# Designing a minibinder against ribonuclease VapC

A phenylalanine on a helix of the bacterial ribonuclease VapC marks the site studied here, with leucine and alanine close by and charged residues around them. The binder is a 65-residue miniprotein. Every structure and every verdict on binding below comes from computation, not experiment.

Target sequence: MGVLDALRGRQTYLDANVFIYALNAFPAFEAELRALFTAIEAGVVRCVTSQLTLAELLVKPFREGDQNAAASCRRAVTDRPGLAVAPITLDVLVEAAMERAAHSLRLPDAIHVATARLTGCAAFLTNDTQVSGSAELEVLYLSDAATA

Starting binder: SGFTPEDNRQMFELQDRILKNLPPGKEITWWDARIDVIKYFHARNAAKRKGEPTLTPEEFEALYQ

That phenylalanine is the target's F37. Each trial makes one or more replacements in the incumbent, the best design so far, and is compared with it. Both chains begin with an R34.

## Trial 1: F3->I, F12->Y, R34->P

The binder's loop residue F3 grazes target N24, F12 in helix 1 rests on target N68, and R34 in helix 2 hydrogen-bonds to the backbone of target L23. What follows from replacing them together?

The variant ranks worse and has no reliable pose. Proline may disrupt helix 2, though its effect is not isolated.

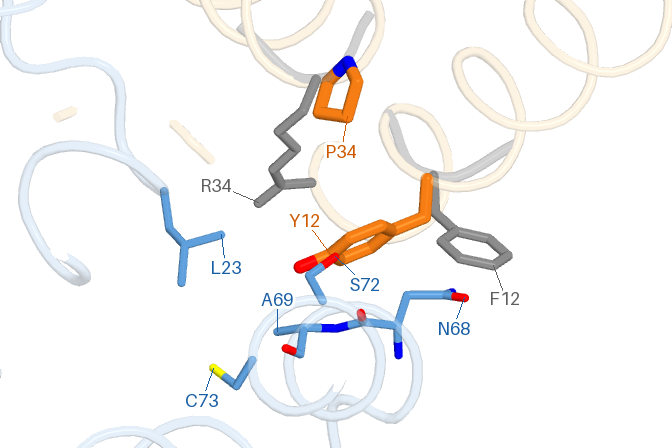
F12->Y and R34->P overlaid on the earlier pose near target L23 and N68, with old side chains gray, new ones orange and target residues blue. Here and below, any dashes link polar atoms that lie close in one sampled model; the text follows the consensus of the predictions, so the two can differ.

## Trial 2: P5->A, R34->Q, I35->S

Binder P5, in helix 1, has no steady partner, R34 bonds to target L23, and I35 lies against target E30 and R34. How do smaller side chains fare?

They give a poorer predicted binder, which cannot be placed with confidence. Serine may offer too little surface to replace isoleucine's packing.

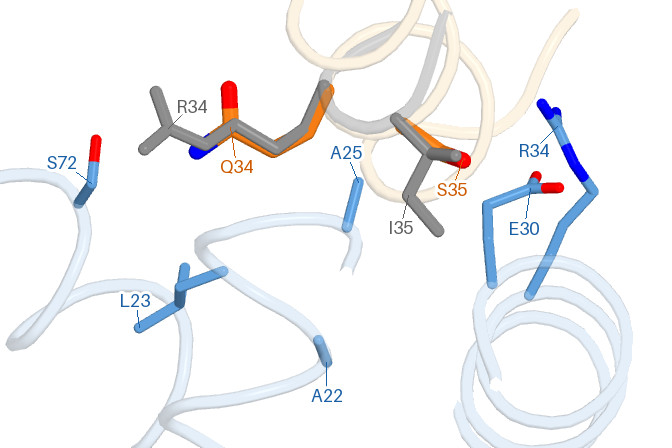
R34->Q and I35->S overlaid on the earlier pose near target L23, E30 and R34.

## Trial 3: W30->M, I38->F

In helix 2, binder W30 packs against target S72 and R75, and I38 against L23, N24 and A25. Will other hydrophobic shapes serve?

This pair underperforms in silico, with an uncertain pose. Methionine lacks tryptophan's flat face and phenylalanine may crowd the target, so either could be responsible.

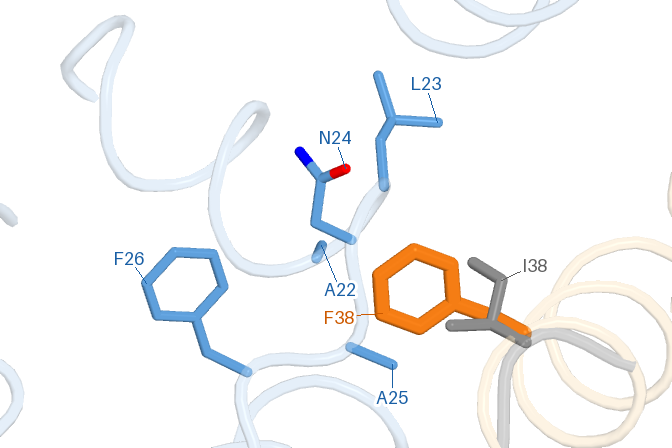
I38->F overlaid on the earlier pose beside target L23, N24 and A25.

## Trial 4: N8->H, D32->E, R34->Q

Binder N8, in helix 1, just reaches target D66. In helix 2, D32 forms a salt bridge with target R34, while the binder's own R34 bonds to target L23. What do these replacements bring?

The predicted gain is large, and the variant becomes the incumbent. H8 hydrogen-bonds to target D66 and packs on D66 and A69. E32 gives up the salt bridge, only brushing target R34 and T38, and Q34 packs on L23. Binder R9, F12 and W30 also gain contacts with target N68, A71 and A76, respectively.

Histidine may anchor helix 1, but no replacement can take sole credit. R34->Q also appears in trial 2, so it does not guarantee a gain.

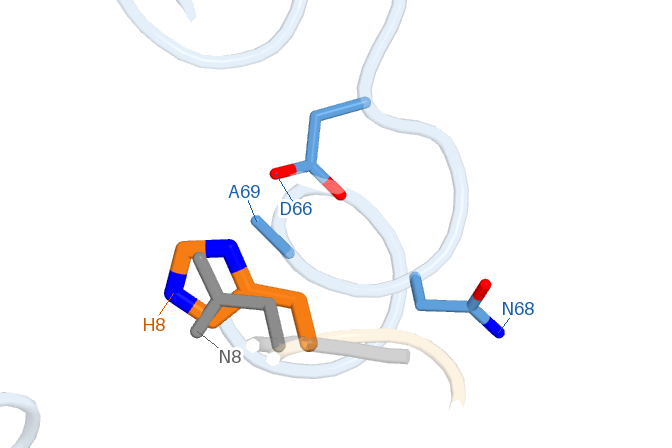
N8->H beside target D66, N68 and A69.

## Trial 5: P5->R, W30->I, W31->L

Binder P5 now touches target D66, and W30 lies on R75 and A76. Its neighbor W31 meets target A22, L23, F37, E41 and A76. What happens with arginine in helix 1 and aliphatic side chains in helix 2?

The variant is expected to be a much weaker binder, and no dependable pose emerges. Losing both broad rings probably leaves the hydrophobic patch poorly covered, although R5 may contribute.

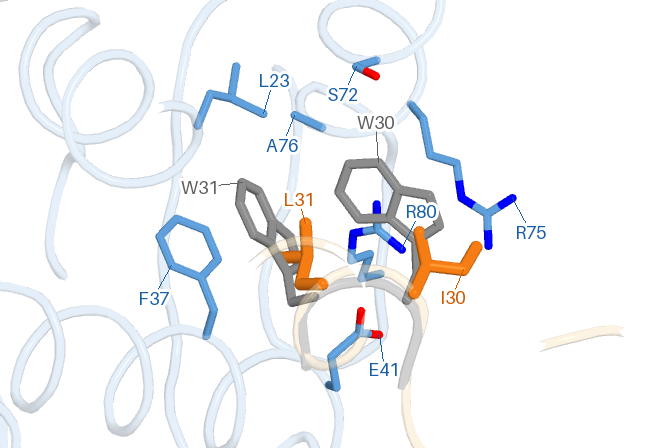
W30->I and W31->L overlaid on the earlier pose near target L23, F37, R75 and A76.

## Trial 6: P5->A

Binder P5 rests against target D66 near the start of helix 1. Does its ring matter?

The ranking is essentially unchanged, so the incumbent stays. A5 still packs on D66, and binder W31 picks up target R80. Either small side chain seems adequate, which makes P5->A an unlikely cause of the loss in trial 2.

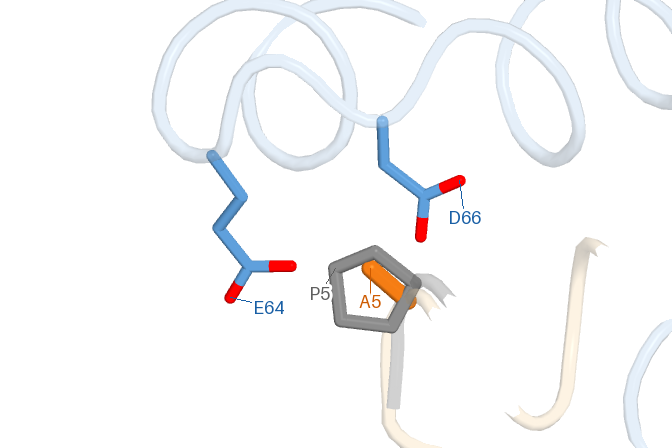
P5->A near target E64 and D66.

## Trial 7: F12->A

Binder F12 packs on target N68 and A71. What does trimming it to a methyl group do?

It yields a better predicted binder, and A12 is carried forward. Alanine keeps the N68 contact and loses A71. The contacts alone do not explain the gain; alanine may stabilize the helix or let it sit more comfortably.

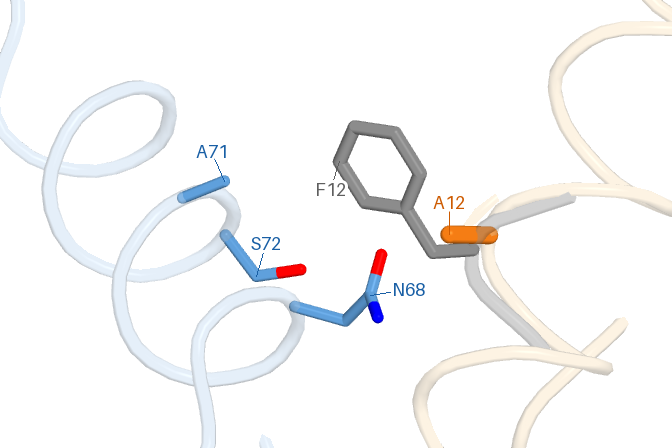
F12->A opposite target N68, A71 and S72.

## Trial 8: W30->F, D36->L, H42->K

Along helix 2, binder W30 covers target R75 and A76, D36 pairs with target R34, and H42 hydrogen-bonds to the backbone of N24. How does the helix take these replacements?

The result is a large predicted loss, with no trustworthy pose. Leucine cannot form the salt bridge, lysine may miss the backbone bond, and phenylalanine covers less surface. Their effects cannot be separated here.

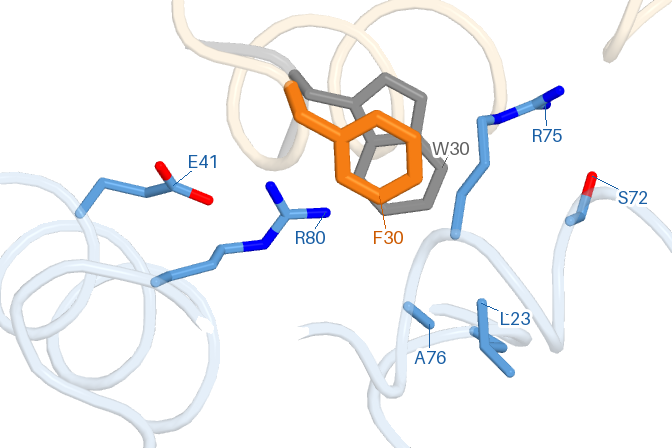
W30->F among target L23, S72, R75 and A76.

## Trial 9: S1->D

At the binder's N-terminal loop, S1 lightly touches target N24 and K60. What does a negative charge do here?

The variant ranks about level with the incumbent and is not kept. D1 finds no steady partner, and binder Q34 loses its packing on target L23. The terminus may be too mobile to hold a salt bridge with K60.

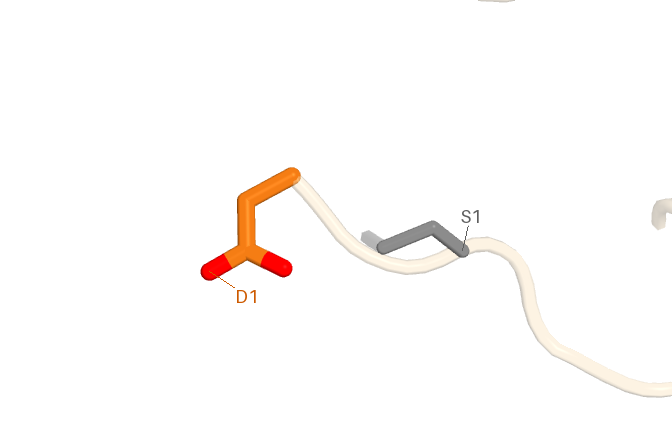
S1->D with the old binder overlaid on the new pose and no target residue near enough to draw.

## Trial 10: H8->A, A12->R

Binder H8 bonds to target D66 and packs on D66 and A69, while A12 touches N68. What if the bulk moves one turn along helix 1?

The design ranks far worse, and its placement becomes uncertain. Alanine cannot make histidine's hydrogen bond, and arginine may be too large for position 12. Either or both could matter.

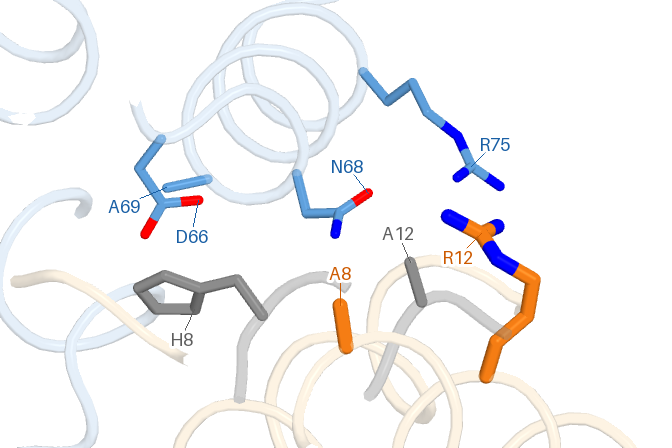
H8->A and A12->R near target D66, N68 and A69.

## Trial 11: S1->M, W31->F

Binder S1 skims target N24 and K60, and W31 spans A22, L23, F37, E41 and A76. How do a greasier terminus and a smaller ring compare?

Together they make a poorer predicted binder. M1 packs on N24, but F31 retains only A22 and F37. Binder W30 trades target A76 for S72, E32 gains a hydrogen bond to T38, and Q34 stops packing on L23. The smaller ring's reduced reach is the likelier cause, though it is not tested alone.

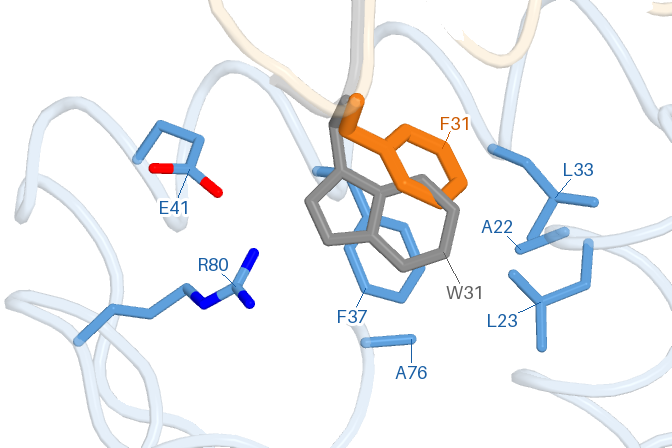
W31->F among target A22, L23, F37, E41 and A76.

## Trial 12: T29->G, W30->F

Binder T29, in the loop before helix 2, leans on target E41, and W30 sits on R75 and A76. What comes of shrinking both?

The variant underperforms badly in silico. G29 hardly reaches E41, while F30 makes a backbone hydrogen bond to E41 and packs on R75 and R80. Binder W31 gains target F19, but H8, A12 and I35 lose their packing on D66, N68 and E30, respectively. Such scattered losses suggest that the whole binder shifts.

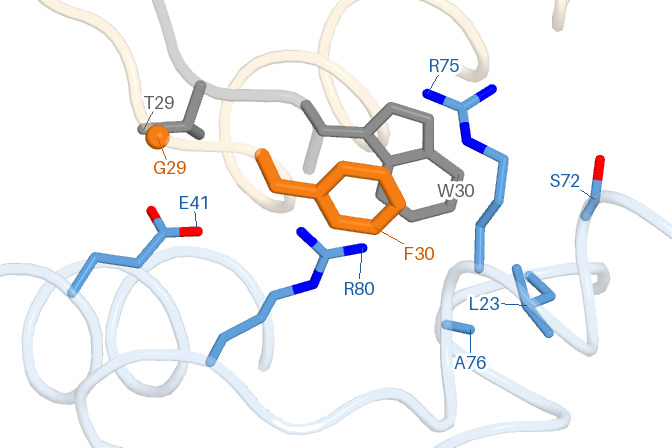
T29->G and W30->F near target E41, R75 and R80.

## Trial 13: A12->W, I35->E, K39->N

Binder A12 touches target N68, and I35 packs on target E30 and R34. K39, also in helix 2, packs and forms a salt bridge with E30 but lies near the like-charged target R34. What is the combined effect?

Predicted binding falls steeply, and no convincing pose remains. Tryptophan may crowd N68, while the other replacements remove a positive charge and add a negative one beside acidic E30.

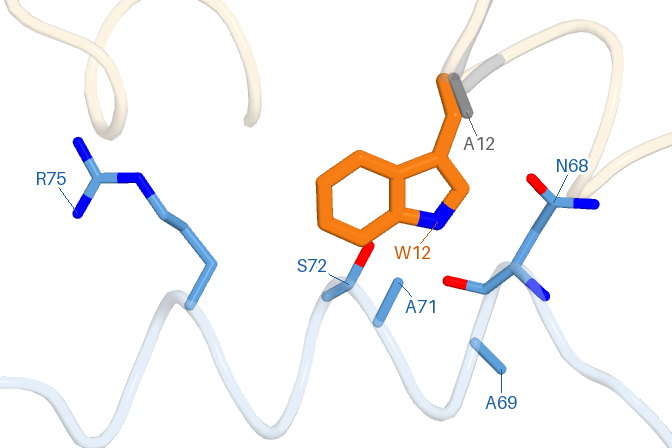
A12->W overlaid on the earlier pose near target N68, A71 and S72.

## Trial 14: I38->A, R49->E

Binder I38 contacts target L23, N24 and A25, whereas R49, farther along helix 2, has no steady partner. What do a trim and a charge reversal achieve?

This variant outperforms the incumbent in silico and takes its place. A38 touches only N24, and E49 still has no lasting contact. Binder F3 now packs on N24, and W30 adds L23 and S72. Less bulk may let the binder settle closer, though a longer-range effect of E49 cannot be excluded.

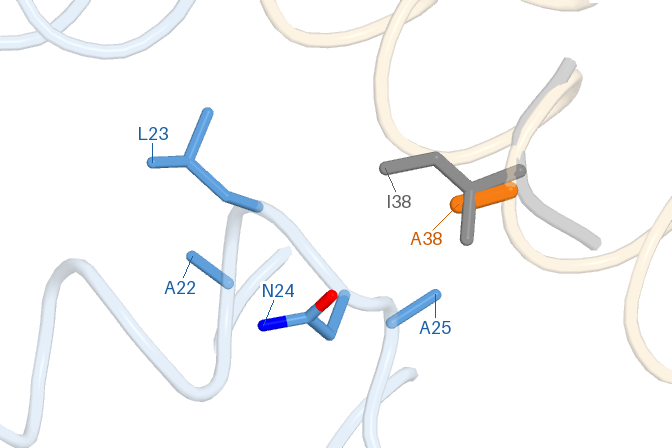
I38->A beside target L23, N24 and A25.

## Trial 15: F3->M, W30->F

Binder F3 packs on target N24, and W30 reaches L23, S72, R75 and A76. Can methionine and phenylalanine fill these roles?

The variant is a far poorer predicted binder. M3 has no steady contact, and F30 keeps S72, R75 and A76 but misses L23. Helix 1 appears to slide: binder P5 and H8 leave target D66, R9 packs there instead, and H8 bonds to N24 and K60. Every trial containing F30 brings a large predicted loss, which points to the smaller ring, though it always comes with other replacements.

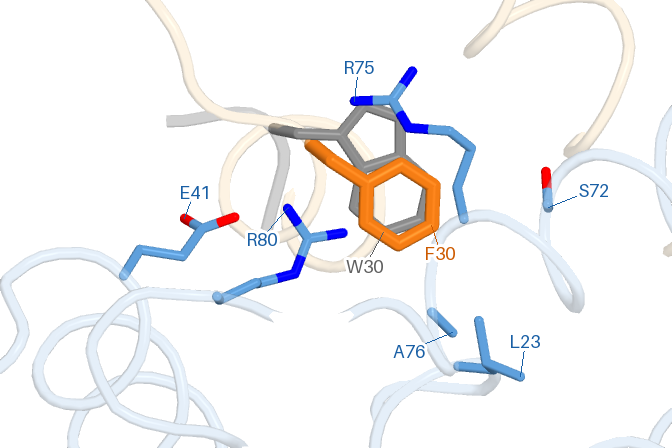
W30->F near target L23, S72, R75 and A76.

## Trial 16: E32->N, Q34->E, K39->I

Binder E32 brushes target R34 and T38, Q34 packs on L23 and bonds to its backbone, and K39 pairs with E30. How does the interface respond to these charge changes?

The design ranks much worse and lacks a credible pose. Glutamate cannot donate a hydrogen bond as glutamine does, and isoleucine cannot pair with E30. Both are plausible causes.

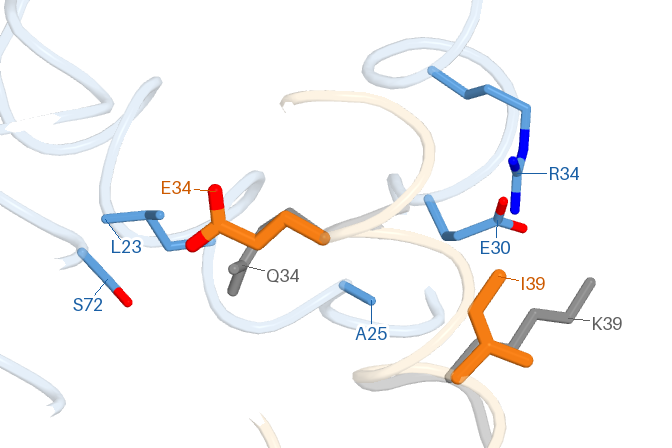
Q34->E and K39->I overlaid on the earlier pose near target L23, E30 and R34.

## The resulting design

The best design is that of trial 14, carrying N8->H, F12->A, D32->E, R34->Q, I38->A and R49->E. It ranks far better than the start, and its predicted interface is confident.

Final binder: SGFTPEDHRQMAELQDRILKNLPPGKEITWWEAQIDVAKYFHARNAAKEKGEPTLTPEEFEALYQ

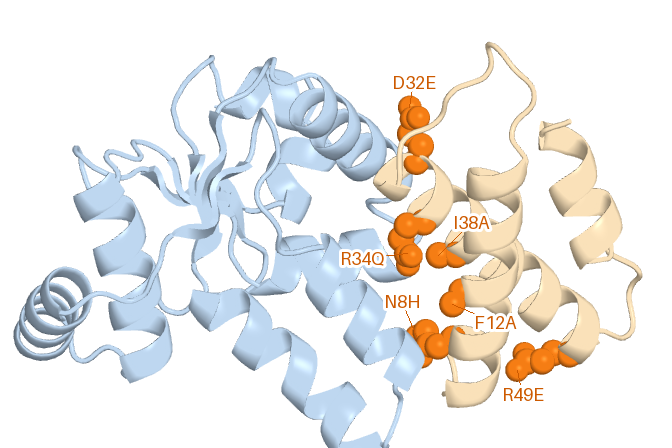
The whole final complex, with the target pale blue, the binder pale orange and side chains that differ from the start as orange spheres.

## What VapC wants from a binder

The predictions favor tryptophan at binder positions 30 and 31. W31 covers target F19, A22, L23, F37, E41, A76 and R80, while W30 spans L23, S72, R75 and A76.

Around this core, the favored design uses H8 to bond with target D66, and Q34 and H42 to bond with the backbone of L23 and N24. Binder D36 and K39 pair with target R34 and E30, with hydrophobic I35 packed against both. These roles are inferred from modelled contacts and combined replacements.

Small side chains appear to suit binder positions 12 and 38, opposite target N68 and N24, although only the gain from A12 is isolated. Position 5 accepts proline or alanine, and position 1 tolerates aspartate. The predictions argue against shrinking either tryptophan, adding bulk at 12 or 38, and stripping away the hydrogen bonds or the salt bridges of D36 and K39.